The target was the PsbP C-terminal domain-containing protein from Paenibacillus.

Target sequence: MLKKLLPILLIMVMITGCNESRDTTKYEDANFGITFNYPDHWVVTEKYGAPLWLIVSTTDYKPAEGLKGPGVMLFGFKPKDMELVNKWLGDAQTNYNNGAELTKSKASLGELESIKYETEVFEEEGSKGKAIYYVIEEPEMSFMVQFPYSVDEVHKEDMKRIEDILQSIKFTKD

Starting minibinder: MEEEVLRIARSSDNANEVARRLFRFSRSSGFDLDSIAEVLRNSGFDDAETALIYAIALRIYFFSDRQ

Co-folded model of the target and the binder:
Amino acid sequence: MLKKLLPILLIMVMITGCNESRDTTKYEDANFGITFNYPDHWVVTEKYGAPLWLIVSTTDYKPAEGLKGPGVMLFGFKPKDMELVNKWLGDAQTNYNNGAELTKSKASLGELESIKYETEVFEEEGSKGKAIYYVIEEPEMSFMVQFPYSVDEVHKEDMKRIEDILQSIKFTKD
Amino acid sequence: MEEEVLRIARSSDNANEVARRLFRFSRSSGFDLDSIAEVLRNSGFDDAETALIYAIALRIYFFSDRQ
């Protein structure tokens, strides 16, 4: 009886350890003092349009192919630009929520306090989508995370990976 | 390609409509969204407006979840 219990216990420990320990890379930006962890097989791509604009995605962005699979977009503004942040939230309300107010709640992203905005499920380009926005306002800067995804096609494991990324976000104290 | 991007961008005051049209143009023509953003910036669109249009167009890829 003890031998049967030991294999079961070891399996549970191994599964938990494998899921949490083997597969992340740290991203650091010294200018914004921000760090986060992301899965080893995922890609971070820097973009135009803000002092810090990142795409963290399951595949590389390729001009002719676009993106495959889920990801998040992270934007940093220093000095902060709440006008642009509010413009993007208004965009989401108009285009994804039929003009109705987004669902608003408080959410923690690691050590960071945020306001979470969610759309209802909407149709975009033949797919059912949802978008989640996290807004983090600091005295000297602002951050926004955008998590748009296909409700029909997103895999449960990828949703977990996104949550792990978001919960790993930290400021470095320099 | 540049002239068509500008025609689309100037066709509407609605950033979402512009972004959807630019997304469709990018898919059909192969003219990537990064190049489209550069055309907008070089043609007098401010950084905030360019960022909004580009972010909207990129989000459509996430919704399509292409395999």
């Amino acid at each position: 009886m003890l031998k049967k219990l030991l294999p079961i216990l070891l399996i549970m420990v191994m599964i938990t350890g494998c899921n949490e320990s083997r597969d992340t890379t740290k991203y650091e930006d010294a200018n914004f003092g921000i760090t986060f962890n992301y899965p080893d097989h995922w890609v971070v791509t820097e973009k135009y349009g803000a002092p810090l604009w990142l795409i963290v995605s399951t595949t590389d962005y390729k001009p002719a192919e676009g993106l495959k699979g889920p990801g998040v977009m992270l934007f940093g503004f220093k000095p902060k630009d709440m006008e642009l942040v509010n413009k993007w939230l208004g965009d989401a309300q108009t285009n994804y929520n039929n003009g109705a107010e987004l669902t608003k709640s408080k959410a923690s992203l690691g050590e960071l306090e945020s306001i979470k905005y969610e759309t209802e499920v909407f149709e975009e380009e033949g797919s059912k989508g949802k978008a989640i926005y996290y807004v983090i306002e600091e005295p000297e800067m602002s951050f926004m995370v955008q998590f748009p995804y296909s409700v029909d096609e997103v895999h449960k494991e990828d949703m977990k990976r996104i949550e792990d990324i978001l919960q790993s976000i930290k400021f470095t104290k320099d | 390609m540049e002239e068509e991007v500008l025609r689309i961008a100037r066709s509407s005051d609605n950033a979402n409509e512009v972004a959807r049209r630019l997304f469709r143009f990018s898919r059909s023509s192969g003219f990537d969204l990064d190049s489209i953003a550069e055309v907008l910036r070089n043609s007098g669109f401010d950084d905030a407006e360019t960022a909004l249009i580009y972010a909207i167009a990129l989000r459509i890829y996430f919704f399509s979840d292409r395999q």

All structures and effects on binding described here were computed rather than measured.

The first variant carried Phe62Trp in helix 4 of the binder, where phenylalanine lay against the target's Leu67, Pro70, Gly71, Met73 and Pro148. With tryptophan in place, the target was predicted to be engaged about as well as by the parent, the starting design. The larger ring kept these contacts except Pro70, suggesting that this nonpolar patch accepted either aromatic residue. The substitution was not retained.

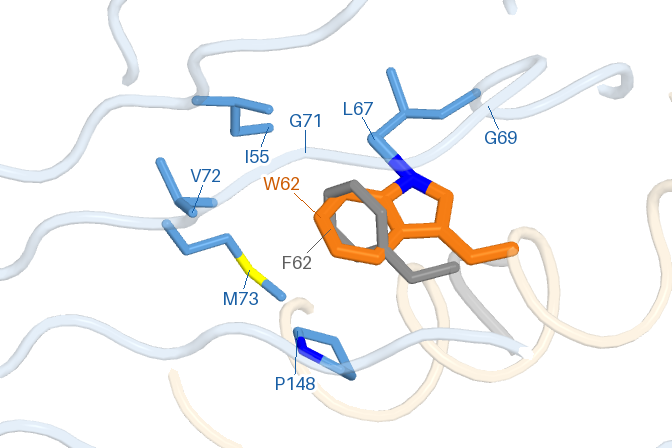
Phe62Trp, with the old side chain in gray, the new one in orange, and target residues including Leu67, Met73 and Pro148 in blue. These views use one predicted model apiece and draw its polar contacts as dashes; the text follows the consensus of the predictions, so the two can differ.

Ser64Glu altered a loop residue just beyond helix 4 that grazed the target's Ser127 and Glu153. Here the substitution lowered predicted binding and was discarded. No reliable complex emerged, although repulsion between the new carboxylate and Glu153 was a plausible cause.

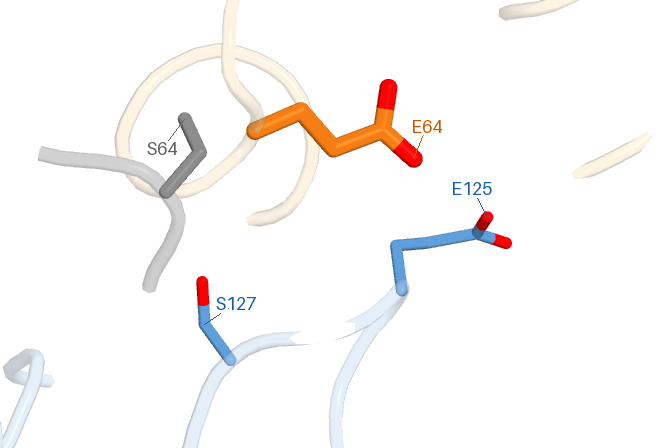
Ser64Glu beside target residues Glu125 and Ser127.

Ile60Lys replaced a helix 4 side chain that rested on the target's Glu124 and Glu125. The substitution appeared to impair binding in the prediction and was dropped. The binder could not be placed with confidence. Lysine might seem a natural partner for glutamates, but the packing of isoleucine may have mattered more than opposite charge.

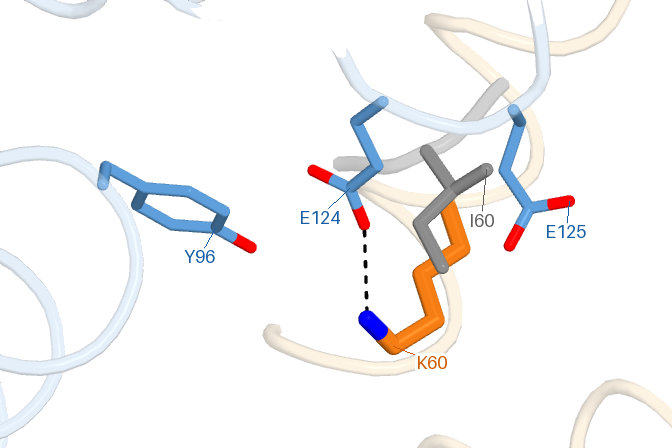
Ile60Lys with target residues Tyr96, Glu124 and Glu125.

Phe63Asn removed a helix 4 ring surrounded by the target's Tyr96, Phe122, Glu124, Gly129, Pro148 and Tyr149. With asparagine in place, modelled engagement was poorer than for the parent, which was kept. The binding geometry became uncertain, probably because a small polar amide could not fill this aromatic pocket.

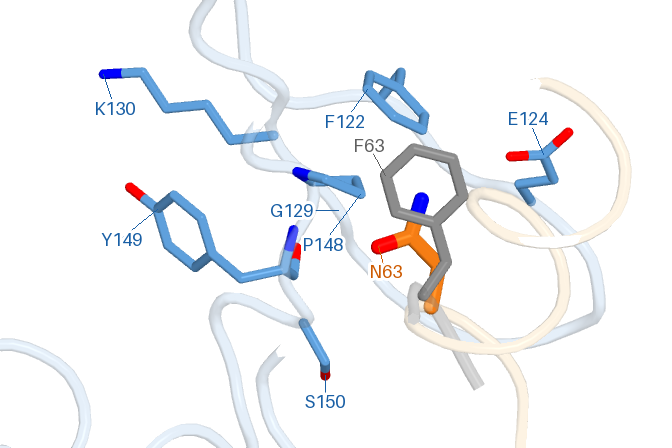
Phe63Asn among target residues Phe122, Glu124, Pro148 and Tyr149.

Tyr54Lys changed a helix 4 residue that leaned on the target's Lys47 and Trp53. Here lysine reduced computed binding and was rejected. The model offered no dependable arrangement, but the substitution presumably sacrificed aromatic packing on Trp53 while bringing a like charge toward Lys47.

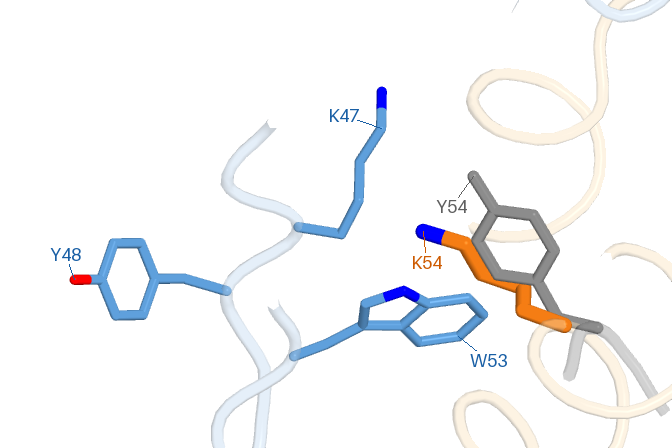
Tyr54Lys near target residues Lys47, Tyr48 and Trp53.

The next variant combined Asn16Arg in helix 2 with Leu58Tyr in helix 4. Asn16 had hydrogen-bonded to the target's Asp91 and Asn95, while Leu58 touched the target's Ile55 and Tyr61. The pair appeared to weaken modelled binding, and neither was kept. Arg16 exchanged the old hydrogen bonds for one to target Tyr96 and a salt bridge to Glu124, and Tyr58 additionally reached target Leu67 and Met73. Elsewhere, binder Phe23 and Phe62 lost contact with target Glu125 and Gly71, respectively. The losses may have outweighed the gains, but neither substitution could be blamed alone.

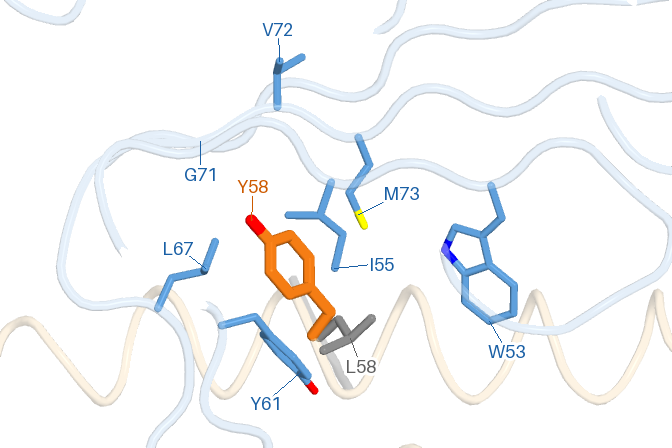
Leu58Tyr with target residues Ile55, Tyr61, Leu67 and Met73.

Leu33Phe enlarged a helix 3 residue that only brushed the target's Tyr61. With phenylalanine in place, the target was predicted to be held less well, so the parent stood. The ring made only marginal contact with target Pro63, and the small changes elsewhere did not explain the decline.

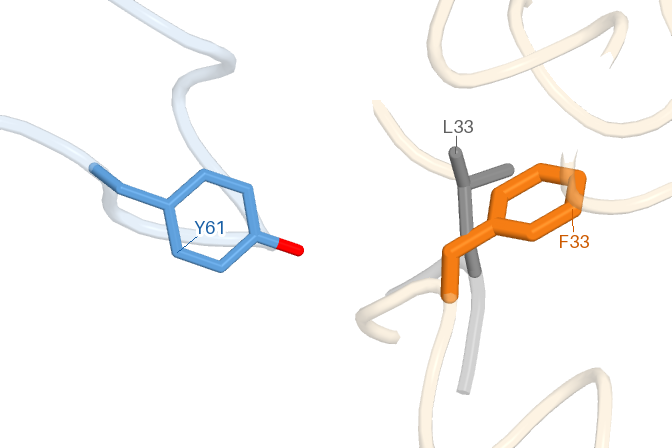
Leu33Phe beside the target's Tyr61.

Phe62Arg returned to the helix 4 ring lying on the target patch around Leu67, Met73 and Pro148. Here arginine lowered predicted binding and was set aside. No trustworthy placement was found. Since tryptophan had been tolerated, the likely problem was burying a charge against a nonpolar surface.

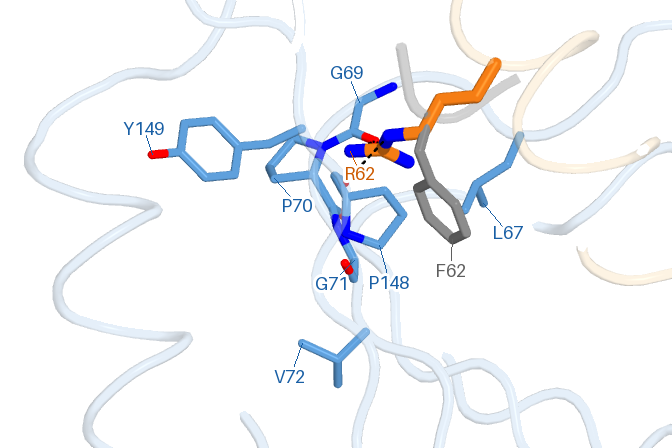
Phe62Arg among target residues Leu67, Pro70, Pro148 and Tyr149.

Ile56Lys altered a helix 4 residue in slight contact with the target's Asp91 and Tyr96. The substitution appeared to impair computed binding and was not adopted. The complex could not be modelled reliably. Despite the nearby Asp91, the site may have been unable to accommodate a long, positively charged side chain.

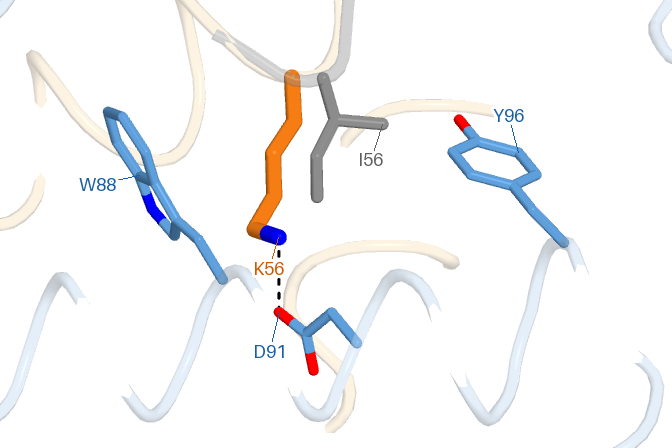
Ile56Lys with target residues Trp88, Asp91 and Tyr96.

Ile56Asn replaced the same isoleucine, at the fringe of target Asp91 and Tyr96, with a short amide. With asparagine in place, predicted engagement roughly matched that of the parent, which remained unchanged. Asn56 merely skimmed Tyr96, suggesting that the nonpolar bulk of isoleucine had contributed little.

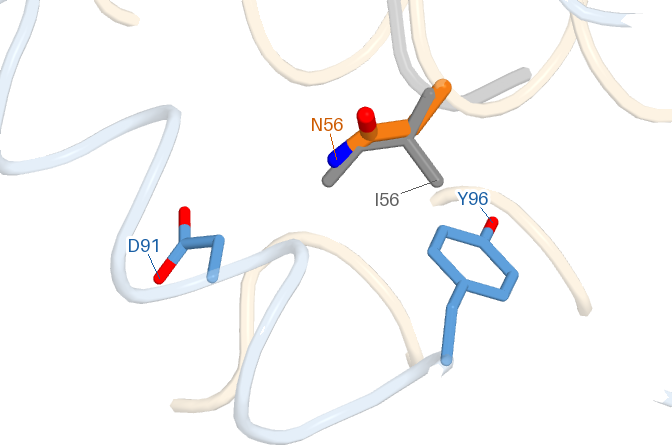
Ile56Asn near target residues Asp91 and Tyr96.

Asp65Ser removed a binder loop carboxylate that lay against the like-charged Glu153 of the target. Here serine kept computed binding about steady and was not carried forward. It touched target Leu67 and hydrogen-bonded to its backbone, while binder Arg66 gained contact with Glu153. The original repulsion had perhaps cost little in a flexible loop.

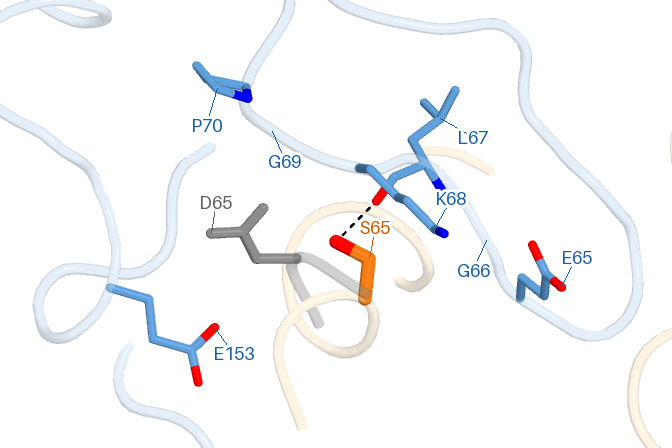
Asp65Ser beside target residues Leu67, Lys68 and Glu153.

Ala51Trp placed a large ring in helix 4, where alanine had touched the target's Gly49. The substitution appeared to have essentially no effect on predicted binding, and the parent was retained. Trp51 reached target Ala50, Trp53 and Trp88, while binder Asp65 lost contact with target Glu153. The cost of accommodating so bulky a ring may have offset the added packing.

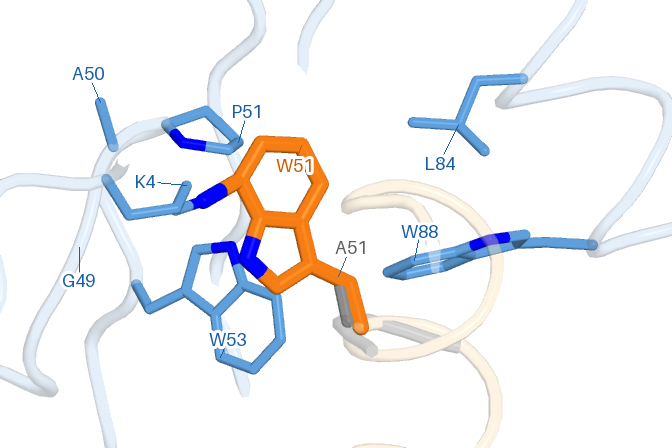
Ala51Trp among target residues Gly49, Ala50, Trp53 and Trp88.

Ile56Asp introduced a carboxylate where the helix 4 isoleucine lightly touched target Asp91 and Tyr96. With aspartate in place, the target was predicted to be engaged far better, and this variant became the parent. Asp56 packed against target Trp88 and hydrogen-bonded to Tyr96. Binder Asn14 also gained a hydrogen bond to target Asn95, and binder Asn16 met Tyr96, although binder Asp46 approached the like-charged target Asp81. Given the results with lysine and asparagine, the site seemed to favor a short side chain that was also a strong hydrogen-bond acceptor. The charge of Asp91 alone would have been a poor guide.

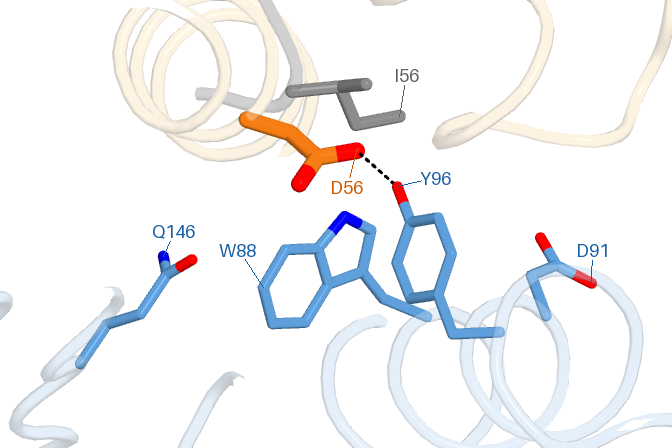
Ile56Asp with target residues Trp88, Asp91, Tyr96 and Gln146.

Ala51Leu was made in this new parent, where the helix 4 alanine contacted target Phe75. Here leucine raised predicted binding and was carried forward with Asp56. Leu51 nestled against target Ala50, Trp53, Phe77 and Trp88, and binder Ala55 gained contact with both tryptophans. Leucine probably filled this aromatic hollow better than alanine without the bulk of tryptophan, though Ala51Trp had been tested in a different parent.

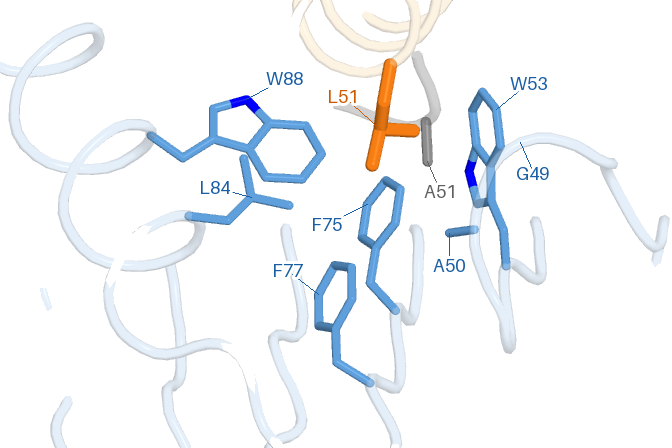
Ala51Leu among target residues Trp53, Phe75, Phe77 and Trp88.

Leu33Ile and Arg41Tyr were introduced together in helix 3. Leu33 had grazed the target's Tyr61, and Arg41 had hydrogen-bonded to the backbone of target Tyr48. The pair appeared to improve modelled binding, and both were kept. The binder shifted on the target: Ile33 packed against target Pro63 and formed a backbone-to-backbone hydrogen bond with it, while Tyr41 hydrogen-bonded to the backbone of target Gly49 and lay on Ala50 and Pro51. A closer fit to these target loops may have outweighed the loss of the salt bridge from binder Arg24 to target Glu125 and the hydrogen bond from binder Asn16 to target Tyr96. The contributions of the two substitutions could not be separated.

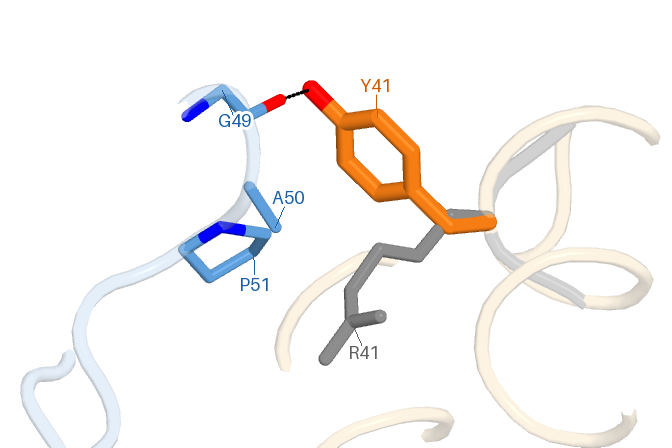
Arg41Tyr beside target residues Gly49, Ala50 and Pro51, with the old binder superimposed on the new pose.

The best design overall thus carried Leu33Ile, Arg41Tyr, Ala51Leu and Ile56Asp. Its interface was modelled with confidence, and it was predicted to bind far better than the starting design.

Final minibinder: MEEEVLRIARSSDNANEVARRLFRFSRSSGFDIDSIAEVLYNSGFDDAETLLIYADALRIYFFSDRQ

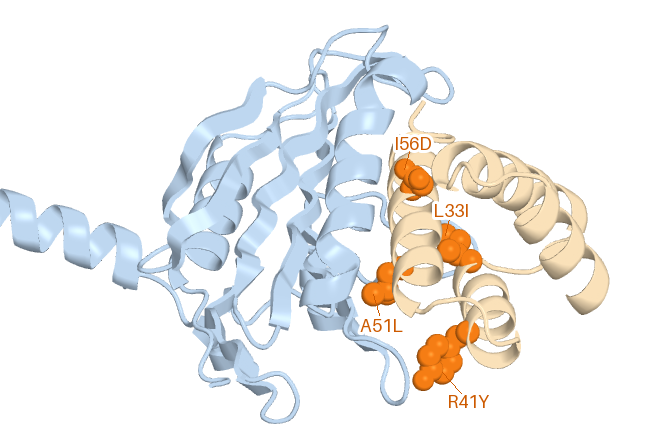
The final complex, with the target in pale blue, the binder in pale orange and the substituted side chains as orange spheres.

Taken together, the predictions favored a binder anchored by helix 4. They called for aromatic residues at binder position 54, against target Trp53; at 62, against target Leu67 and Pro148; and at 63, in the target pocket formed by Phe122, Pro148 and Tyr149. The clearest single gains came from a short carboxylate at 56, within reach of target Trp88 and Tyr96 and hydrogen-bonded to Trp88 in the final model, and from a medium-sized aliphatic residue at 51, among target Trp53, Phe75 and Phe77. In helix 3, Ile33 and Tyr41 were favored as a pair, set against the target loops bearing Pro63 and Pro51.

The predictions disfavored lysine at binder positions 54, 56 and 60, arginine at 62, asparagine at 63, glutamate at 64, phenylalanine at 33, and Arg16 combined with Tyr58. Neither extra bulk nor a nearby opposite charge was enough to improve computed binding, and trading a well-packed hydrophobic side chain for a charged or small polar one consistently weakened it.